Editing a nanobody against an OmpH family outer membrane protein

The target is an OmpH family outer membrane protein from a Pyrinomonadaceae bacterium; the sequence used may be one domain of it.

Target sequence: MKLIHSTQAAALAFLVPVMAAAQQPSTGRPVAPAAQRPPASSPTSPQNTGAIADGKVAIIDTEAFADPKTGITRLVSAFEVVNREFKPRSDELQKLRAQYEQLGKDIEVTRNLEDQKGRNAKIEQAEALKKDIERKTQDAQSAYQKRLREVTEPVYKEISPALQAFARQRGVNVIFDVSKLGEVMFVINDTVDLTRAFITDYNQRNPVTAAPAKQ

Starting nanobody: QVQLVESGGGLVQAGDSLRLSCAASGRTSSILTSAWFRQAPGKEREFVAAIMRILGFTYYADSVRGRFTISKDNAKNTVNLRMNSLKSEDTAIYYCAAGRIGGPFYLEYPEKYDYWGQGTQVTVSS

Predicted complex (target, then binder):
Amino acid sequence: MKLIHSTQAAALAFLVPVMAAAQQPSTGRPVAPAAQRPPASSPTSPQNTGAIADGKVAIIDTEAFADPKTGITRLVSAFEVVNREFKPRSDELQKLRAQYEQLGKDIEVTRNLEDQKGRNAKIEQAEALKKDIERKTQDAQSAYQKRLREVTEPVYKEISPALQAFARQRGVNVIFDVSKLGEVMFVINDTVDLTRAFITDYNQRNPVTAAPAKQ
Amino acid sequence: QVQLVESGGGLVQAGDSLRLSCAASGRTSSILTSAWFRQAPGKEREFVAAIMRILGFTYYADSVRGRFTISKDNAKNTVNLRMNSLKSEDTAIYYCAAGRIGGPFYLEYPEKYDYWGQGTQVTVSS
């Protein structure tokens, strides 16, 4: 449970604060749209009158950033490095689990045979193997989460300001992350979705140069 | 608070292909990992494949690697299992599962998944 939270917390928490901080109007007045006041509207320089300037609302799907075919190349590469690094440990544990299952079958098949010494030895072996598998699984998951944070955190830190800059250039004041909103929001007009345009722009500006360095 | 409904099971011949679909509804934003498990008569529930939401990484049991493909359609909140080159030993009830598993080391553990569908039967005849 905590290991699942750590993986998703690293990815989601990093993007969530960036999205909220980048797009939250900090000076919104609760009462009036800017057009209700005598000062000039958005066609001139924004005046610092406390009014909220007119602006666009957009959506983004941050889950798409890690899409292996169409996602942010630096982020995808970072995840691939970590998964490739841990593949041997995953394969080893899969083999150990298969061995444990086979040992359990061997113990069951001998249930009615009278070799108590041999059967008891297999039972002890199965118990030891089960404990070994549990320890190694927990250790591998902990190491995976730590390594994943080390490799992906710098990439997410670069993405945050890039998204903010991309949105400002397009007059966008607020971005909603639809991957976190689920069924709360209905999107009426697909042109508010910046996901593909941002991924394309980010990848052009930030090509993969080398594998992410170890921290 | 998440409901999972499988569809696409049926009777096919060995060598055929079949596509299973799992529709998720409710608070699906809490799902970090989706998976397929299967259970043949008289056997324990067995891991088949998993896909992680954010990373999009896929994981397969050795018995299905290269023949089965798990994929996710985020717009439709569905997880699909395309099963090619089916064998008689693939005969089982296939279950969709979802949970908050973050990484590859607990994907095969059914008790780590919070939500389960009712299952769909796949029967592969010789």

Every structure and every change in binding described here was computed by a prediction model, and nothing was measured in a lab. Residues are numbered straight along each chain.

The first variant carried F105D, in the nanobody's third binding loop, CDR3. With this edit, the complex was predicted to form less readily than with the starting design, which stayed the current lead. In that design, the F105 ring sat against the target's F86, R89, S90, L93, A140, Q141 and Y144, while its backbone hydrogen-bonded to the target's R97. Aspartate is smaller, charged and has no ring, so it probably could not fill a site that is partly greasy. The model did not settle on a reliable pose for the variant, so its new contacts can't be read.

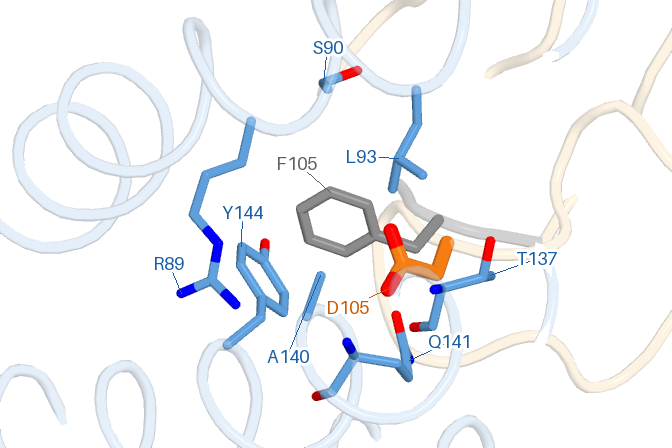
F105D on the binder, with the old side chain in gray, the new one in orange and target residues including R89, S90, L93, A140, Q141 and Y144 in blue; the variant is laid onto the earlier design's pose. Each close-up shows one of several predicted models, with close polar atoms joined by dashes; a bond that most other predictions lack is treated as absent in the text.

Next came R100M, also in CDR3. This variant was predicted to bind less strongly than the current lead, which did not change. R100 had no lasting contact with the target, and the variant's own pose was too uncertain to interpret. The edit swaps a positively charged side chain for a neutral, greasy one, but the contacts don't show what that charge was doing, so the loss stays unexplained.

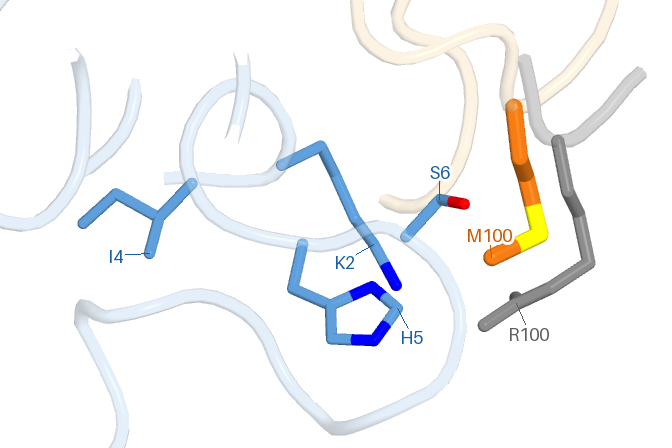
R100M on the binder, with the target's K2, I4, H5 and S6.

The same position was then changed to tyrosine, R100Y. This variant was predicted to lose affinity, and the current lead was kept. Tyrosine is larger than methionine and has an aromatic ring with a polar hydroxyl, yet it fared no better against the lead. What the two replacements share is the loss of arginine's positive charge, which may matter in some indirect way. Again there was no dependable pose to show how.

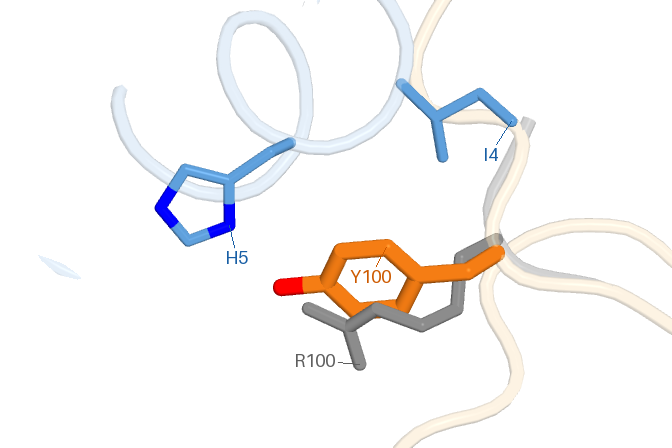
R100Y on the binder, with the target's I4 and H5, the variant laid onto the earlier design's pose.

F105G returned to the phenylalanine in CDR3. With glycine there, the complex was predicted to form far less readily, and the current lead stood. Glycine has no side chain beyond a hydrogen, so everything the ring did against F86, L93, Y144 and their neighbors on the target had to go. The likely reason for the large loss is that empty space. The pose was not reliable enough to show whether anything else moved in.

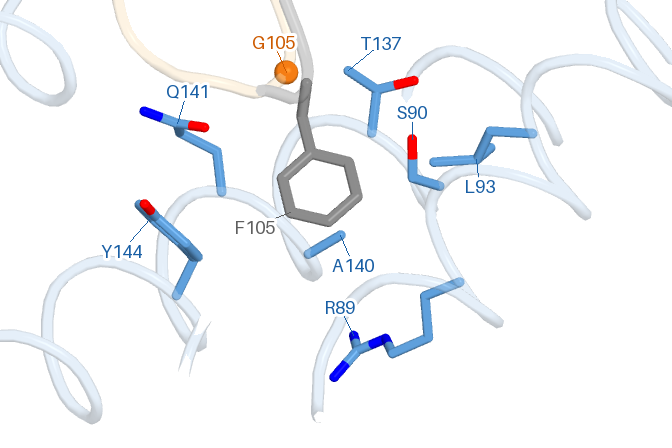
F105G on the binder, with the target's R89, S90, L93, T137, A140, Q141 and Y144, the variant laid onto the earlier design's pose.

R53L moved to the second binding loop, CDR2. The variant was predicted to bind far less strongly than the current lead, so it was not carried forward. R53 had been paired with the target's E63, lying against it and forming a salt bridge, an attraction between opposite charges. Leucine is greasy and uncharged, so it cannot make that bridge, which probably accounts for much of the loss. No trustworthy pose emerged to show what leucine did instead.

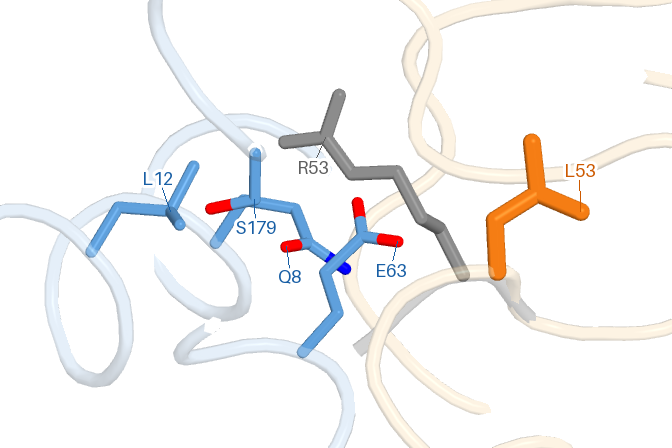
R53L on the binder, with the target's Q8, L12, E63 and S179, the variant laid onto the earlier design's pose.

G102E put a charged side chain in CDR3 where there had been none. This variant was predicted to gain affinity, and it became the current lead. Before the edit, the backbone of G102 hydrogen-bonded to the target's Q145. Afterward, the backbone bonded to Q141 instead, and the new glutamate side chain formed a hydrogen bond with Q145. F105 no longer lay against Q141, a small cost. The gain plausibly comes from giving the loop a polar group that can reach the polar glutamines on this part of the target.

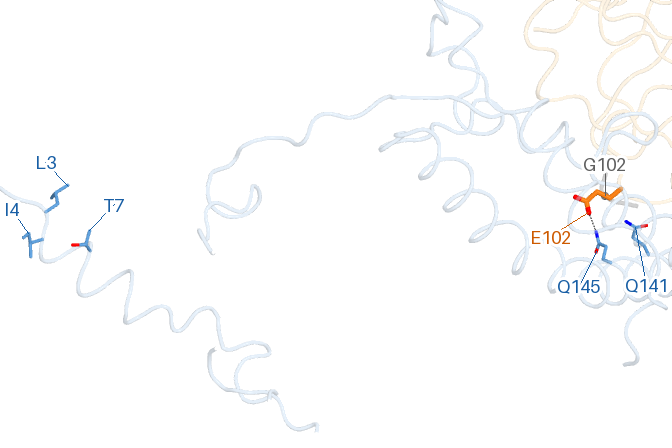
G102E on the binder, with the target's L3, I4, T7, Q141 and Q145.

L55N, in CDR2, was made on top of G102E. With it, the complex was predicted to form more readily, and the variant became the new current lead. L55 had rested on the target's F79, and N55 still did, so that contact survived the change from a greasy side chain to a polar one. Elsewhere, the binder's Y59 picked up a hydrogen bond to the target's N83. That extra bond may be part of the gain, though the contacts don't prove it.

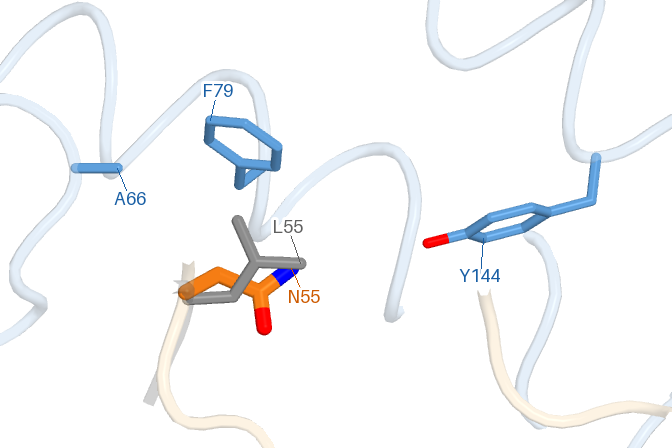
L55N on the binder, with the target's A66, F79 and Y144.

G103W replaced the smallest residue with the largest, in CDR3. The variant was predicted to bind far less strongly than the current lead, which stayed in place. G103 had only brushed against the target's Y144. A tryptophan here needs a great deal of room right beside F105, and a crowded loop is a reasonable guess at the cause. The pose was not dependable enough to confirm it.

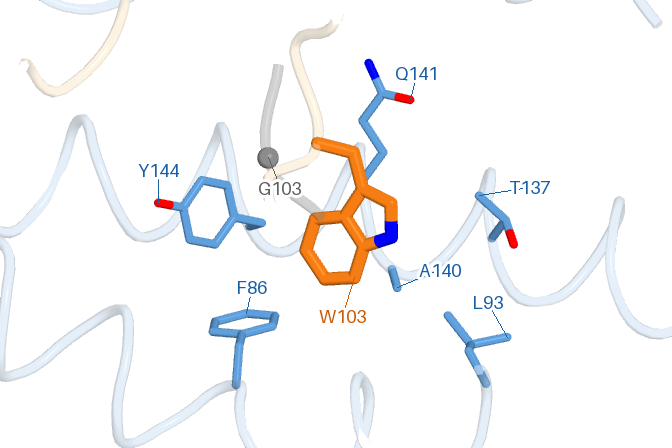
G103W on the binder, with the target's F86, L93, T137, A140, Q141 and Y144.

I101V trimmed a greasy CDR3 side chain only slightly. Even so, this variant was predicted to lose affinity, and the current lead was kept. Neither isoleucine nor valine held a steady contact with the target at this position. The binder did shift as a whole, and F57 in CDR2 came away from the target's F79. That lost contact fits a weaker interface, but it doesn't explain why so mild an edit would cause the shift.

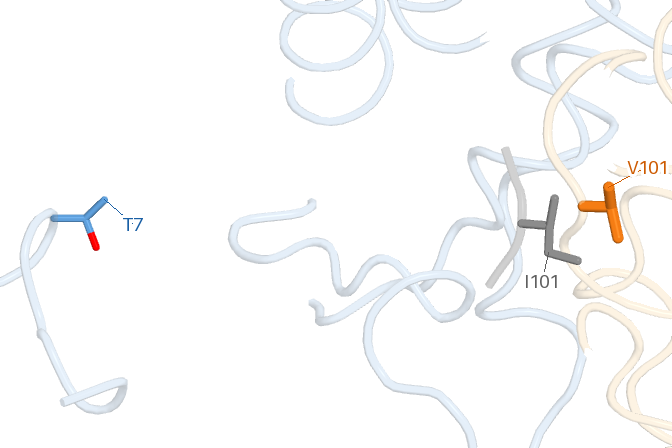
I101V on the binder, with the target's T7.

N55A tested the newly placed asparagine in CDR2. With alanine there, the complex was predicted to form about as readily as before, so the current lead was left unchanged. N55 had lain against the target's F79; A55 gave that up, but its backbone formed a hydrogen bond with the backbone of the target's A66. The neighboring I54 moved off E63 and onto F79. The contacts lost and gained may roughly balance, which would mean that asparagine's polar group is not essential here.

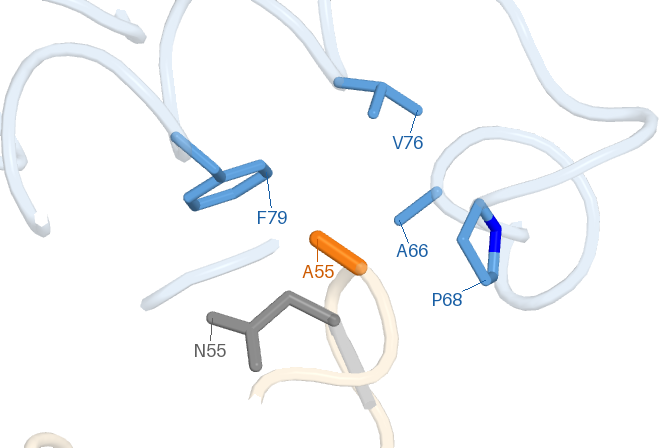
N55A on the binder, with the target's A66, P68, V76 and F79.

P104L changed a proline in CDR3. The variant was predicted to bind far less strongly than the current lead, which was retained. P104 had rested on the target's S90 and Y144. L104 instead touched N83, F86 and S90 and added a backbone hydrogen bond to S90, so locally it looked well placed. But the whole binder shifted: R53 traded its salt bridge with E63 for one with D67, and N55 left F79. Proline is unusually rigid, and losing that rigidity may have upset the loop. New contacts at one position did not make up for it.

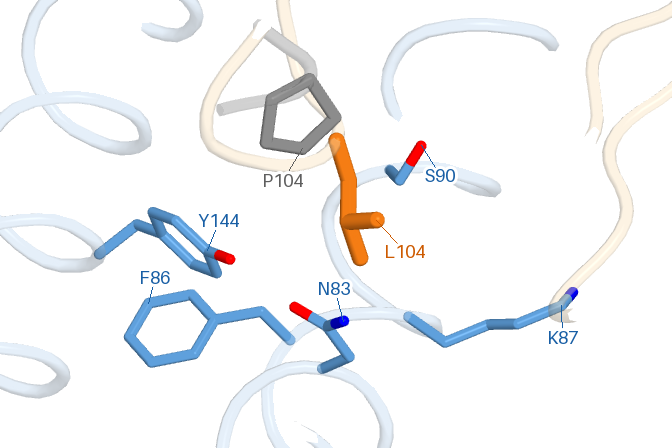
P104L on the binder, with the target's N83, F86, K87, S90 and Y144.

F105L offered a greasy but ringless side chain at the center of CDR3. This variant was predicted to lose a great deal of affinity, and the current lead remained. Leucine kept contact with the target's S90, A140 and Q141 but lost F86, R89, L93 and Y144, along with the backbone hydrogen bond to R97. E108 gained a hydrogen bond to Q94, while Y59 lost its bond to N83. Being greasy was evidently not enough in the model; the site seems to need the size and flat ring of phenylalanine, which aspartate and glycine also lack.

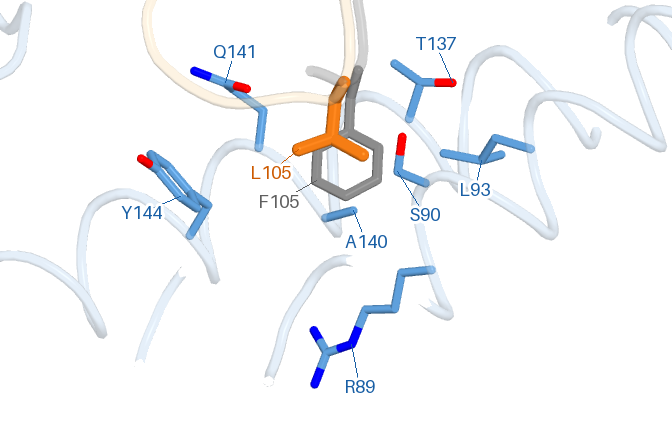
F105L on the binder, with the target's R89, S90, L93, T137, A140, Q141 and Y144.

F57H, in CDR2, exchanged one ring for a more polar one. With histidine, the complex was predicted to form more readily, and this variant became the current lead. F57 had lain against the target's F79, E80 and N83, and H57 touched the same three residues. The list of contacts therefore doesn't explain the gain. One possibility is that histidine keeps a ring for F79 while sitting more comfortably beside the polar E80 and N83.

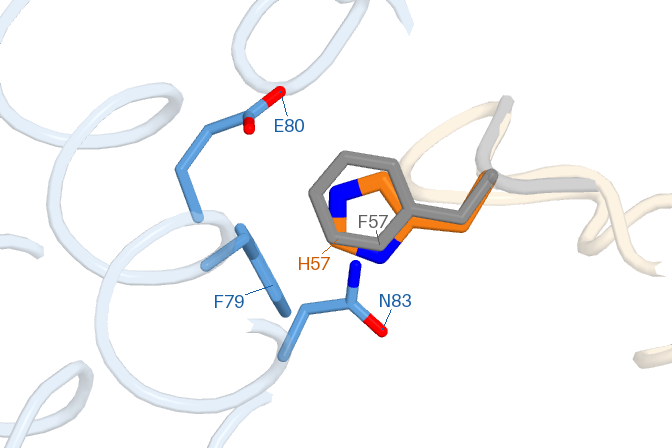
F57H on the binder, with the target's F79, E80 and N83.

I101L kept the size and greasiness of the CDR3 isoleucine and changed only its shape. The variant was predicted to keep its affinity, roughly matching the current lead, which was not replaced. Leucine, like isoleucine, had no steady contact with the target. R53 lay more closely against E63, but that brought no clear benefit.

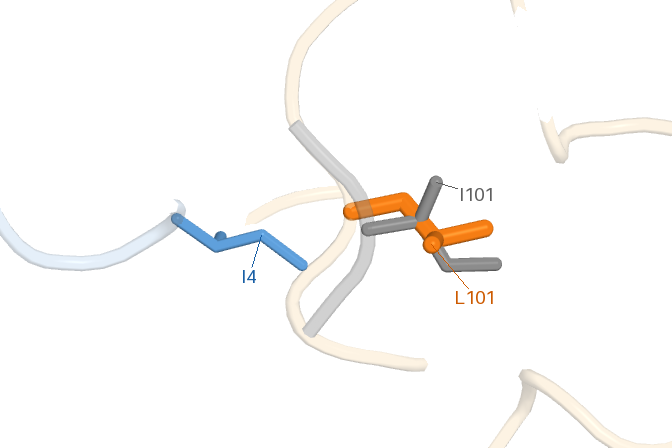
I101L on the binder, with the target's I4.

The best design overall is therefore the starting nanobody with G102E + L55N + F57H, predicted to bind far more strongly than the start.

Final nanobody: QVQLVESGGGLVQAGDSLRLSCAASGRTSSILTSAWFRQAPGKEREFVAAIMRINGHTYYADSVRGRFTISKDNAKNTVNLRMNSLKSEDTAIYYCAAGRIEGPFYLEYPEKYDYWGQGTQVTVSS

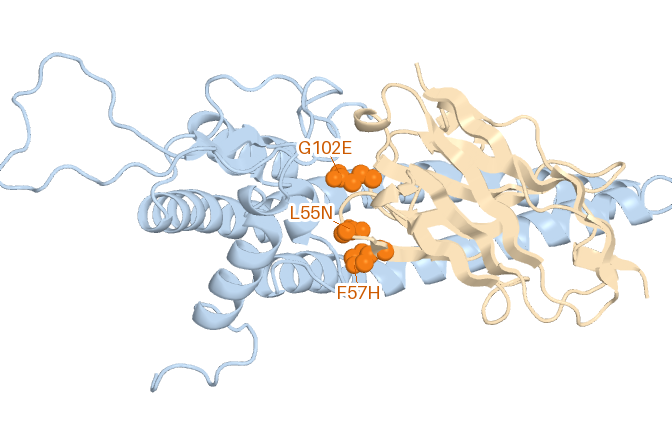
The whole final complex, with the target in pale blue, the binder in pale orange and the side chains that differ from the start shown as orange spheres.

What does this target want from a binder? The predictions favor a large aromatic side chain at 105, where phenylalanine fills a site lined by F86, L93 and Y144; a charged, a missing and a smaller greasy side chain all fell short. They favor a positive charge at 53 to pair with E63, though only leucine was tried instead. At 102, a glutamate that can form hydrogen bonds beats glycine, and in the final model it reaches the target's H5.

Around F79 and N83, the predictions lean toward polar character: asparagine over leucine at 55, where alanine did about as well, and histidine over phenylalanine at 57. In CDR3 they advise against bulk at 103 and against replacing the proline at 104 with leucine. Arginine at 100 and isoleucine or leucine at 101 are best left alone, even though neither position touches the target steadily and the reason is unclear. The final model also pairs E108 with R97 and Y59 with N83. Neither binder residue was varied, so keeping them is a sensible precaution, not a tested rule.